# A helical minibinder against an antibiotic biosynthesis monooxygenase

The target, an antibiotic biosynthesis monooxygenase from Bacteroidota: MIERIVKLAIDPSSEEGAAFRDIFAQSRNRIASQPGCHGVHLLESEGHFFTYSMWDSEADLNAYRQSTLFGEVWPKTKALFYDKPQTWTCLKTDSSKV

The starting minibinder, 77 residues long: SLAEAYRRIELAESLIDILEHGRLSDAEYMAVSKRTLATLSSLERIDDQAIQDRVQDLMDKADDLNAAFHEAVKRRQ

Here is the predicted structure of the unmutated complex.
């Protein structure tokens, strides 16, 4: 299981923040339907968003990156940044119970 | 090793150059792009900041090229 975290340099209180919430709302279920995806989440903090997603493998994540859906969503998202995003792709090795 | 990581970075840079400037069929493009992403993904866990900065820049470029590719394919249809 691969866990992917993206810190998006988009201010949630801005017009760009409102635009990103709309993009996420319109795309989240289609992203979650990608092969090997186990969900995608939007998190807010002061001055930025995080997205968090879970994948069976890096190959499934990379297949999403090659998809037409990614090609539609990412350029619109990238246009909203005030700075470069940061990303972490991690192996999930342990977790608590529910 | 770091030397091996930089050789794989050079490979990824060459593959991106082929995506950007090469004369590829759509199937060839997707195959080269898949290899590019796999190469960059193999480097994402290396504990070296300079390598991570470069991998992130190359991954961003690959993402832009893939989006442009899909837009170009859409226009031909």
């Amino acid at each position: 299981m691969i866990e992917r975290i993206v810190k998006l340099a988009i201010d949630p209180s801005s017009e760009e923040g409102a635009a990103f919430r709309d993009i996420f709302a319109q795309s989240r279920n289609r992203i979650a339907s990608q092969p090997g995806c186990h969900g995608v989440h939007l998190l807010e903090s002061e001055g930025h968003f995080f997205t968090y997603s879970m994948w069976d493998s890096e190959a499934d994540l990379n297949a999403y990156r090659q998809s037409t859906l990614f090609g539609e969503v990412w350029p619109k998202t990238k246009a909203l940044f005030y700075d470069k995003p940061q990303t972490w792709t991690c192996l999930k090795t342990d977790s608590s119970k529910v | 090793s770091l030397a091996e990581a930089y050789r794989r970075i050079e490979l990824a840079e060459s593959l991106i150059d082929i995506l950007e400037h090469g004369r590829l069929s759509d199937a060839e493009y997707m195959a080269v792009s898949k290899r590019t992403l796999a190469t960059l993904s193999s480097l994402e866990r290396i504990d070296d900041q300079a390598i991570q900065d470069r991998v992130q820049d190359l991954m961003d470029k690959a993402d832009d090229l893939n989006a442009a590719f899909h837009e170009a394919v859409k226009r031909r249809q």

Let's begin with the site. On the target, a mostly helical stretch ran from E58 through N62, R65 and Q66 to F70, W74 and K78. Beside it lay a loop carrying K84 and P85, then a strand carrying T87, T89 and L91. The binder set helix 2 against target E58, N62 and Q66, while helix 3 reached from target R65 and Q66 across to K78, K84 and P85.

All the structures here were modeled, and every effect on binding is a prediction drawn from them, with nothing measured. We will compare each variant with the baseline, the best design up to that point.

## The two helices facing the site

The first variant, L37N+D63F, scored below the starting design. In helix 2, binder L37 had rested against target N62 and Q66. In helix 3, binder D63 had formed a salt bridge with target R65 and touched target F70. The variant could not be placed reliably on the target, and the loss could have come from either substitution.

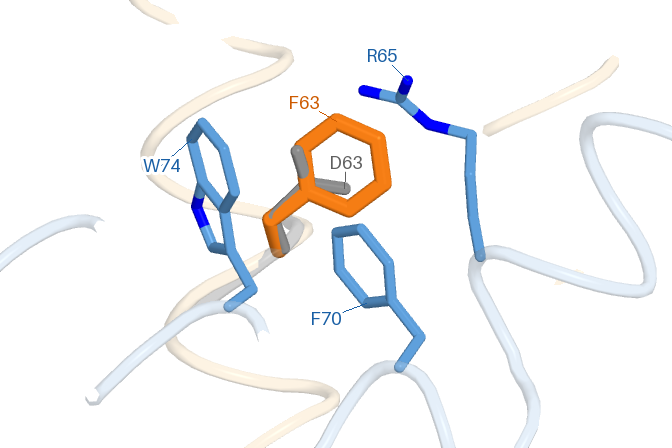
D63F overlaid on the baseline pose near target R65, F70 and W74, with the old side chain gray, the new one orange and target residues blue. These views use one predicted model apiece and draw its polar contacts as dashes; the text follows the consensus of the predictions, so the two can differ.

V32I+L37I scored about level with the baseline and was not kept. Binder position 32 had no lasting target contact with either side chain, and I37 met target N62 and Q66 as leucine had. Binder S33 lost its hydrogen bond to target Q66, while binder N66 gained hydrogen bonds to the backbone of target R65 and Q66, perhaps an even trade.

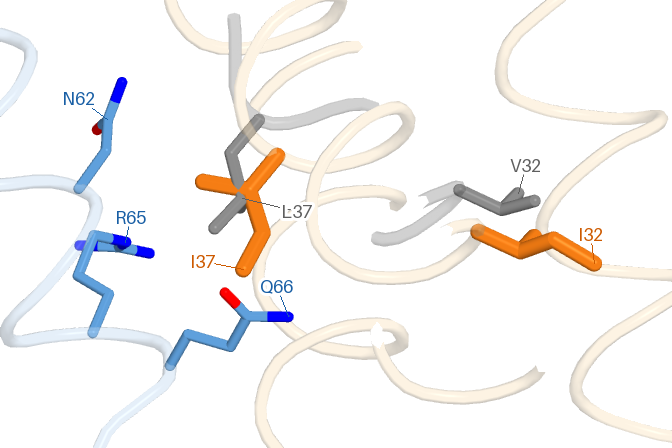
V32I+L37I, shown with target N62, R65 and Q66.

With D64P+A67L, the design fell far below the baseline. Binder D64 had paired with target K78, and binder A67 had nestled against target G71 and P75. No dependable binding mode remained. Proline tends to break a helix, and leucine may have been too large for the alanine's space, so either could have been responsible.

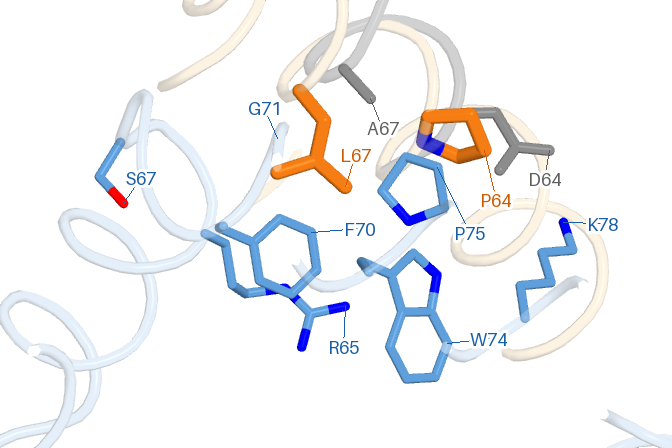
D64P+A67L overlaid on the baseline pose, near target G71, W74, P75 and K78.

R45A+D57H also scored far below. Binder R45, in the loop after helix 2, had made a salt bridge with target E58 and leaned on target L91, while binder D57 in helix 3 had paired with target K84. Giving up both charged side chains may explain why the variant's placement became uncertain.

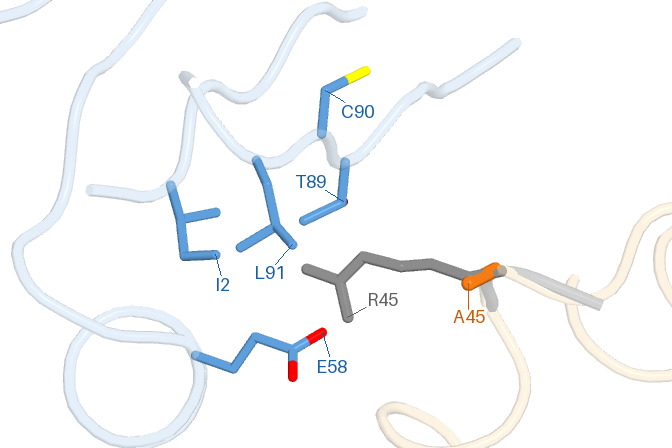
R45A overlaid on the baseline pose, near target E58, T89 and L91.

Q56N came out roughly even, leaving the baseline in place. From helix 3, binder Q56 had hydrogen-bonded to the backbone of target P85. Asparagine, one carbon shorter, only grazed target T87, which suggests that the hydrogen bond had contributed little.

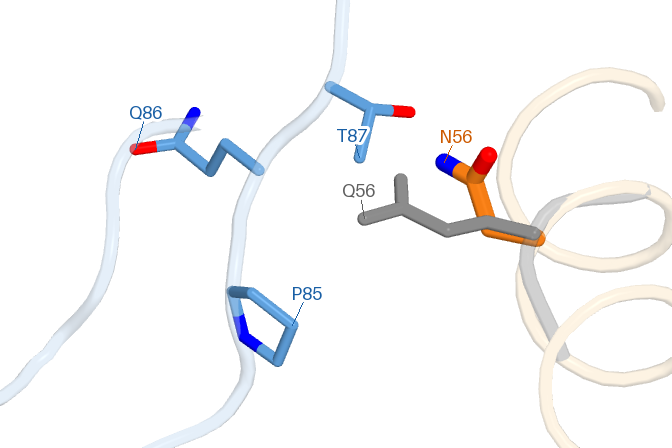
Q56N beside target P85, Q86 and T87.

Next came S41G+H70F, which scored below the baseline. Binder S41 in helix 2 had hydrogen-bonded to target N62. Binder H70, late in helix 3, had bonded to the backbone of target Q66 and lain along target S67 and T68. Neither replacement can make a side-chain hydrogen bond, a plausible reason why no convincing complex emerged.

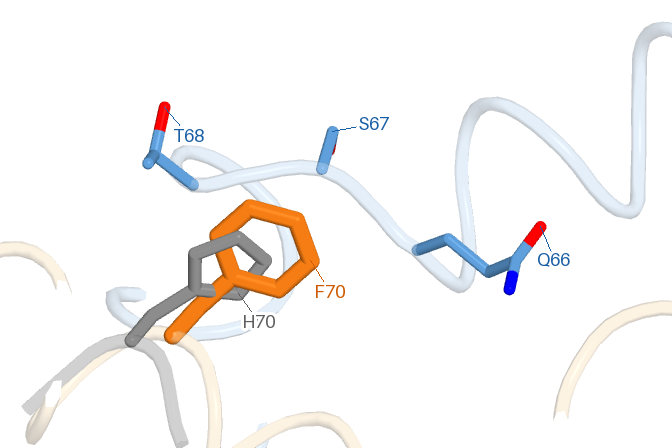
H70F beside target Q66, S67 and T68.

## The middle of helix 3

D60I scored above the starting design and became the new baseline. Binder D60 had formed a salt bridge with target K78, whereas isoleucine settled against target W74 and P85. Those rings offer nonpolar surface, and covering it was probably worth more than the ion pair. Target K78 also still had a partner in binder D64, which now packed against it and gained a hydrogen bond to target W74.

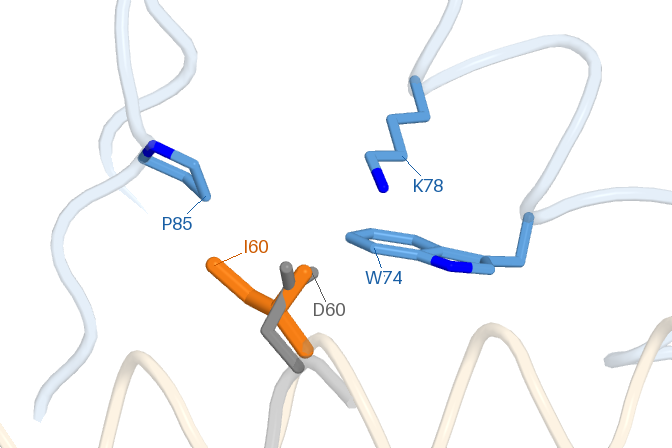
D60I among target W74, K78 and P85.

On that background, D63Y+H70F landed far below the baseline. Binder D63 had been pairing with target R65 while touching target F70 and W74, and binder H70 had held the backbone of target Q66. The variant removed both of those polar interactions and had no well-defined position on the target. Their separate costs could not be told apart.

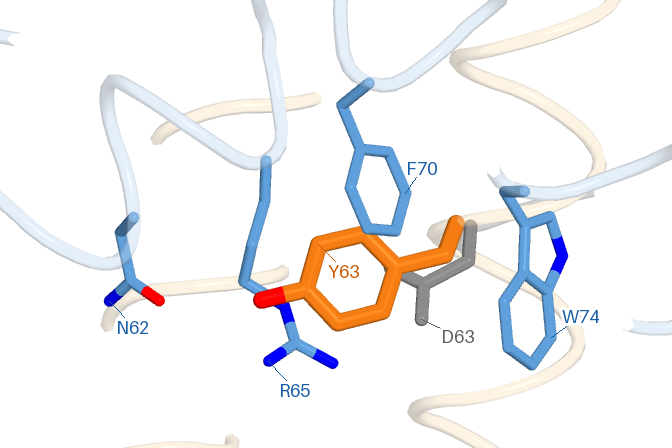
D63Y overlaid on the baseline pose, near target N62, R65, F70 and W74.

D63F alone scored far below as well. A phenylalanine might seem a natural neighbor for target F70 and W74, yet no reliable complex was predicted. In this setting, the ring apparently could not make up for the salt bridge to target R65, or could not find room.

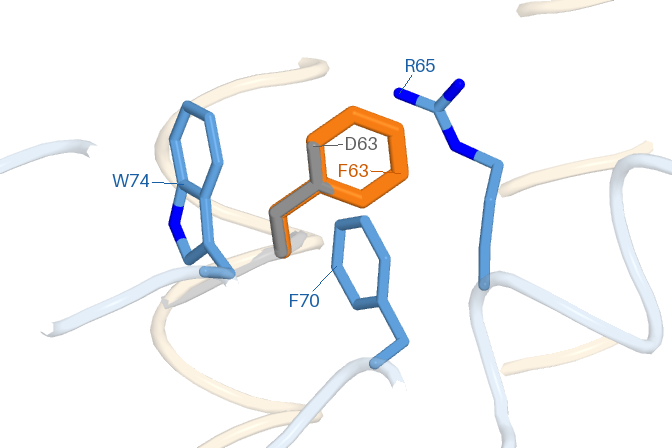
D63F overlaid on the baseline pose, beside target R65, F70 and W74.

## The binder's outer positions and the surface around target R65

L11E+Y29F scored above the baseline, and both substitutions were carried forward with D60I. Neither binder position 11 in helix 1 nor position 29 in helix 2 touched the target consistently, before or after. The contacts do not explain this gain, although an effect on the binder's own fold is possible.

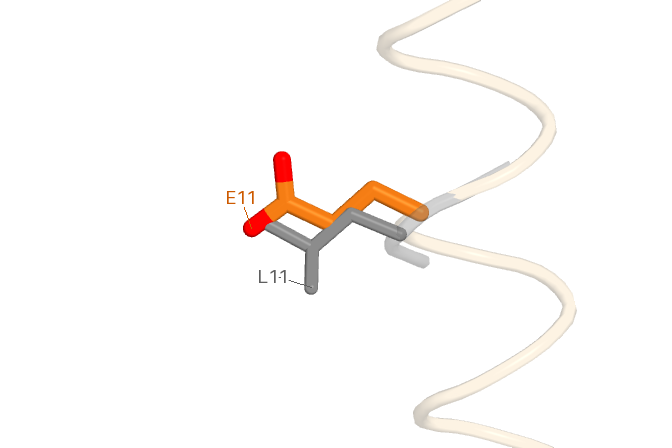
L11E, with no target residue near enough to be drawn.

D63F was then tried on this new baseline and scored far below it. Once more, replacing the aspartate that paired with target R65 left the binder without a trustworthy placement. The substitutions at binder positions 11 and 29 had not made the ring acceptable.

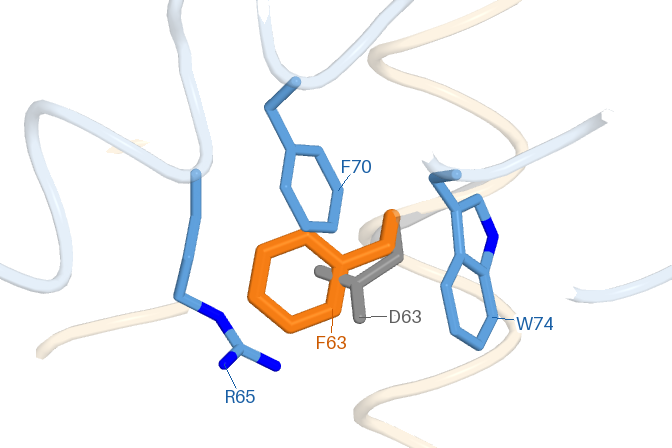
D63F laid onto the baseline pose, with target R65, F70 and W74.

K34E, in helix 2, came in below the baseline. Lysine and glutamate alike only brushed target Q66. Farther away, binder Q56 moved its hydrogen bond from the backbone of target T87, its partner by then, back to that of target P85. The charge reversal may have mattered, but the local contacts give no clear explanation.

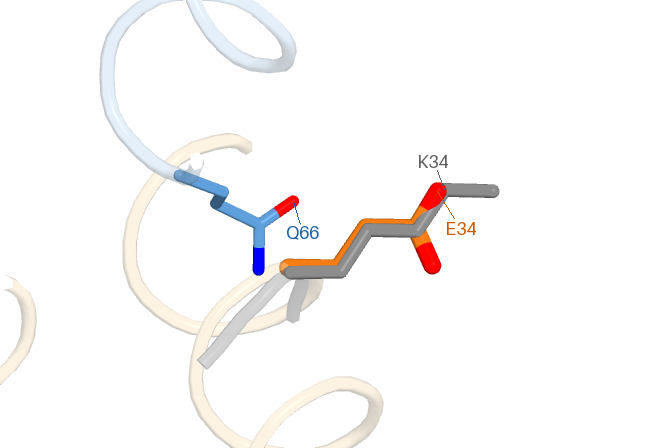
K34E beside target Q66.

For D63H+H70E, the result was far below the baseline, and the predicted arrangement was unreliable. Histidine at binder position 63 could not offer target R65 a negative charge. Glutamate at binder position 70 could not donate a hydrogen bond, as histidine may have done to the backbone of target Q66. Either mismatch could have contributed.

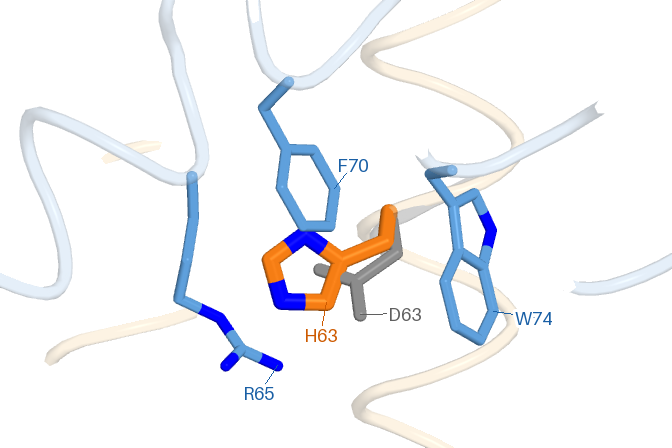
D63H overlaid on the baseline pose, near target R65, F70 and W74.

## From the target's helices to its strand

Q56M+D63F scored above the baseline, and the pair was kept. Binder Q56 had hydrogen-bonded to target T87, whereas the flexible, nonpolar methionine lay across target K84, P85 and T87. Binder F63 gave up the salt bridge and packed against target R65, F70 and W74.

The surrounding contacts rearranged too. Binder E44 left the like charge of target E58 and formed a salt bridge with target R65, and binder S41 gained a hydrogen bond to target E58. Meanwhile, binder R45 lost its bridge to target E58, and binder M59 came away from target R65.

Notice that D63F without M56 had scored far below this same baseline. One reading is that methionine favored a seating in which the ring fitted and binder E44 took over the arginine. Q56M was never tried alone, so we cannot say whether the phenylalanine added anything.

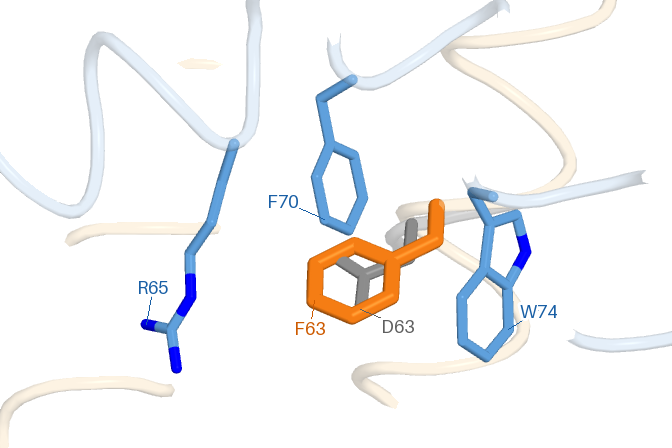
D63F among target R65, F70 and W74.

K34L dropped the design far below the new baseline. Binder K34 had scarcely reached target Q66, but with leucine the binder shifted, and L34 rested on the target's own E44, outside the earlier site. Since glutamate had also done worse here, the lysine may have helped set the binder's orientation despite making so little direct contact.

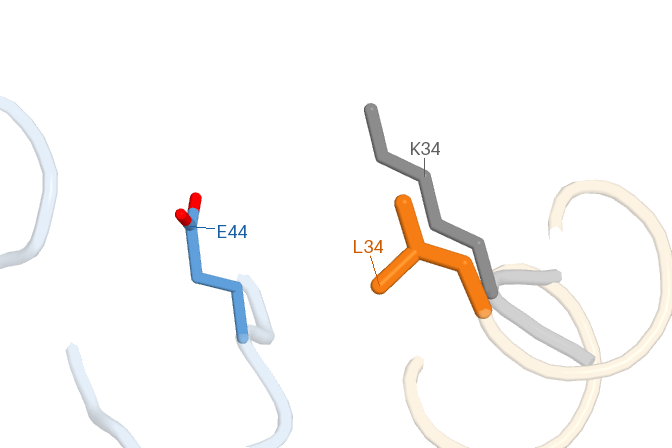
K34L near target E44, with the earlier binder laid onto the variant's pose.

K34L+R45N likewise scored far below, this time with no clear placement. Binder R45 had been lying against target T89 and L91, which the shorter asparagine might not reach. K34L had been very costly by itself, however, so the effect of R45N remained unknown.

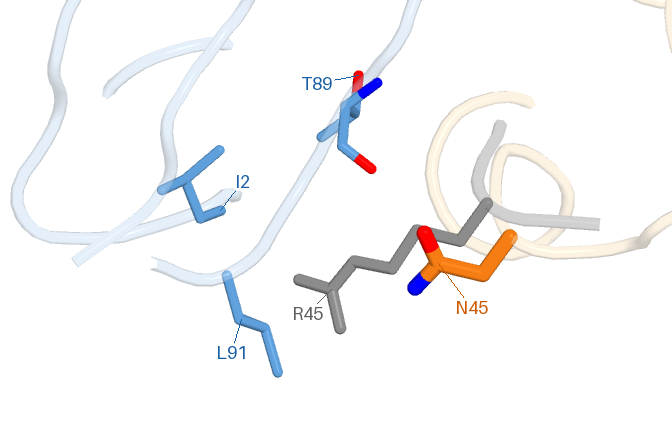
R45N overlaid on the baseline pose, near target I2, T89 and L91.

M56Q+I60D, a return to two starting residues, scored far below the baseline. Binder M56 had covered target K84, P85 and T87, and binder I60 had sat against target W74. With polar side chains restored and binder F63 still present, no credible complex formed in the model. This fits the idea that the ring relied on nonpolar partners along helix 3.

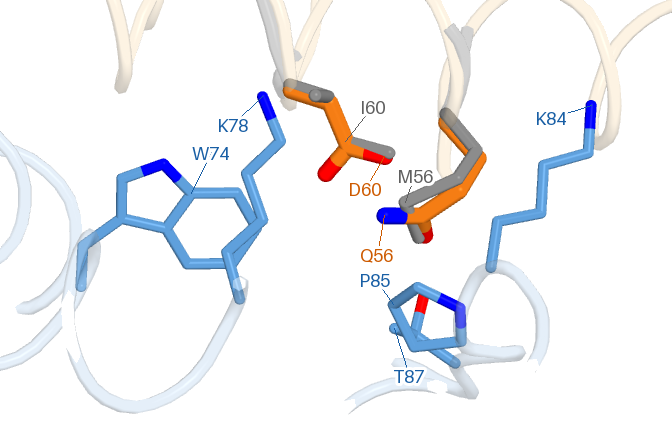
M56Q+I60D overlaid on the baseline pose, with target W74, K78, K84, P85 and T87.

L37M+A67L came out far below the baseline. Binder L37 had fitted against target N62, R65 and Q66, and binder A67 against target G71 and P75, but the variant's contacts could not be established. Both variants containing A67L fared badly, which hints at a tight space, though neither isolated that substitution.

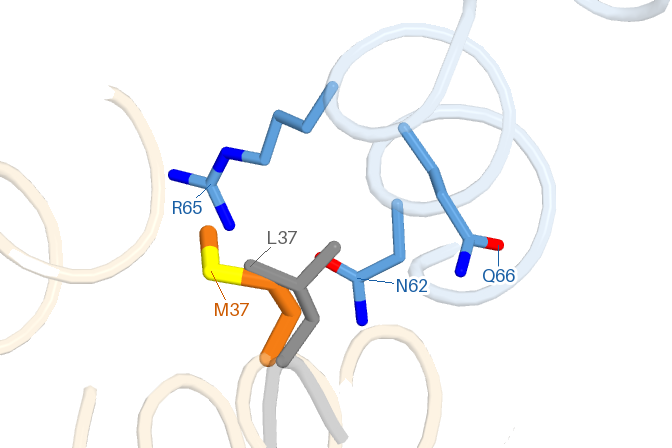
L37M overlaid on the baseline pose, near target N62, R65 and Q66.

## The interface as a whole

The best design carried L11E+Y29F+Q56M+D60I+D63F. It scored far above the start, and its interface was predicted with confidence.

Its sequence: SLAEAYRRIEEAESLIDILEHGRLSDAEFMAVSKRTLATLSSLERIDDQAIQDRVMDLMIKAFDLNAAFHEAVKRRQ

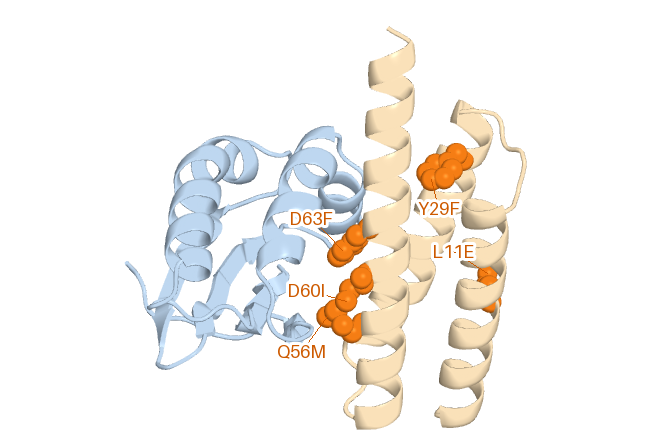
The final complex, with the target pale blue, the binder pale orange and side chains that differ from the start as orange spheres.

So what does this target want? The predictions favored a nonpolar stripe along binder helix 3: methionine at 56 over target K84, P85 and T87, isoleucine at 60 against target W74, and phenylalanine at 63 against target R65, F70 and W74. That ring was accepted only alongside M56, and otherwise aspartate was preferred.

Around the stripe, the favored model gave the target's positive charges acidic partners. Binder E44 paired with target R4 and R65, binder D53 and D57 with target K84, and binder D64 with target K78. On helix 2, nonpolar M30 and L37 and the small hydrogen-bonding S33 and S41 met the target stretch from E58 to Q66. Binder R45 laid its long side chain on the target strand, the small binder A67 fitted against target G71 and P75, and binder H70 bonded to the backbone of target Q66.

The predictions argued against replacing binder K34 with glutamate or leucine, and against removing the acidic partner of target R65 without another taking its place. More tentatively, because these substitutions came in pairs, they disfavored proline in helix 3, bulk at binder position 67, and the loss of binder H70.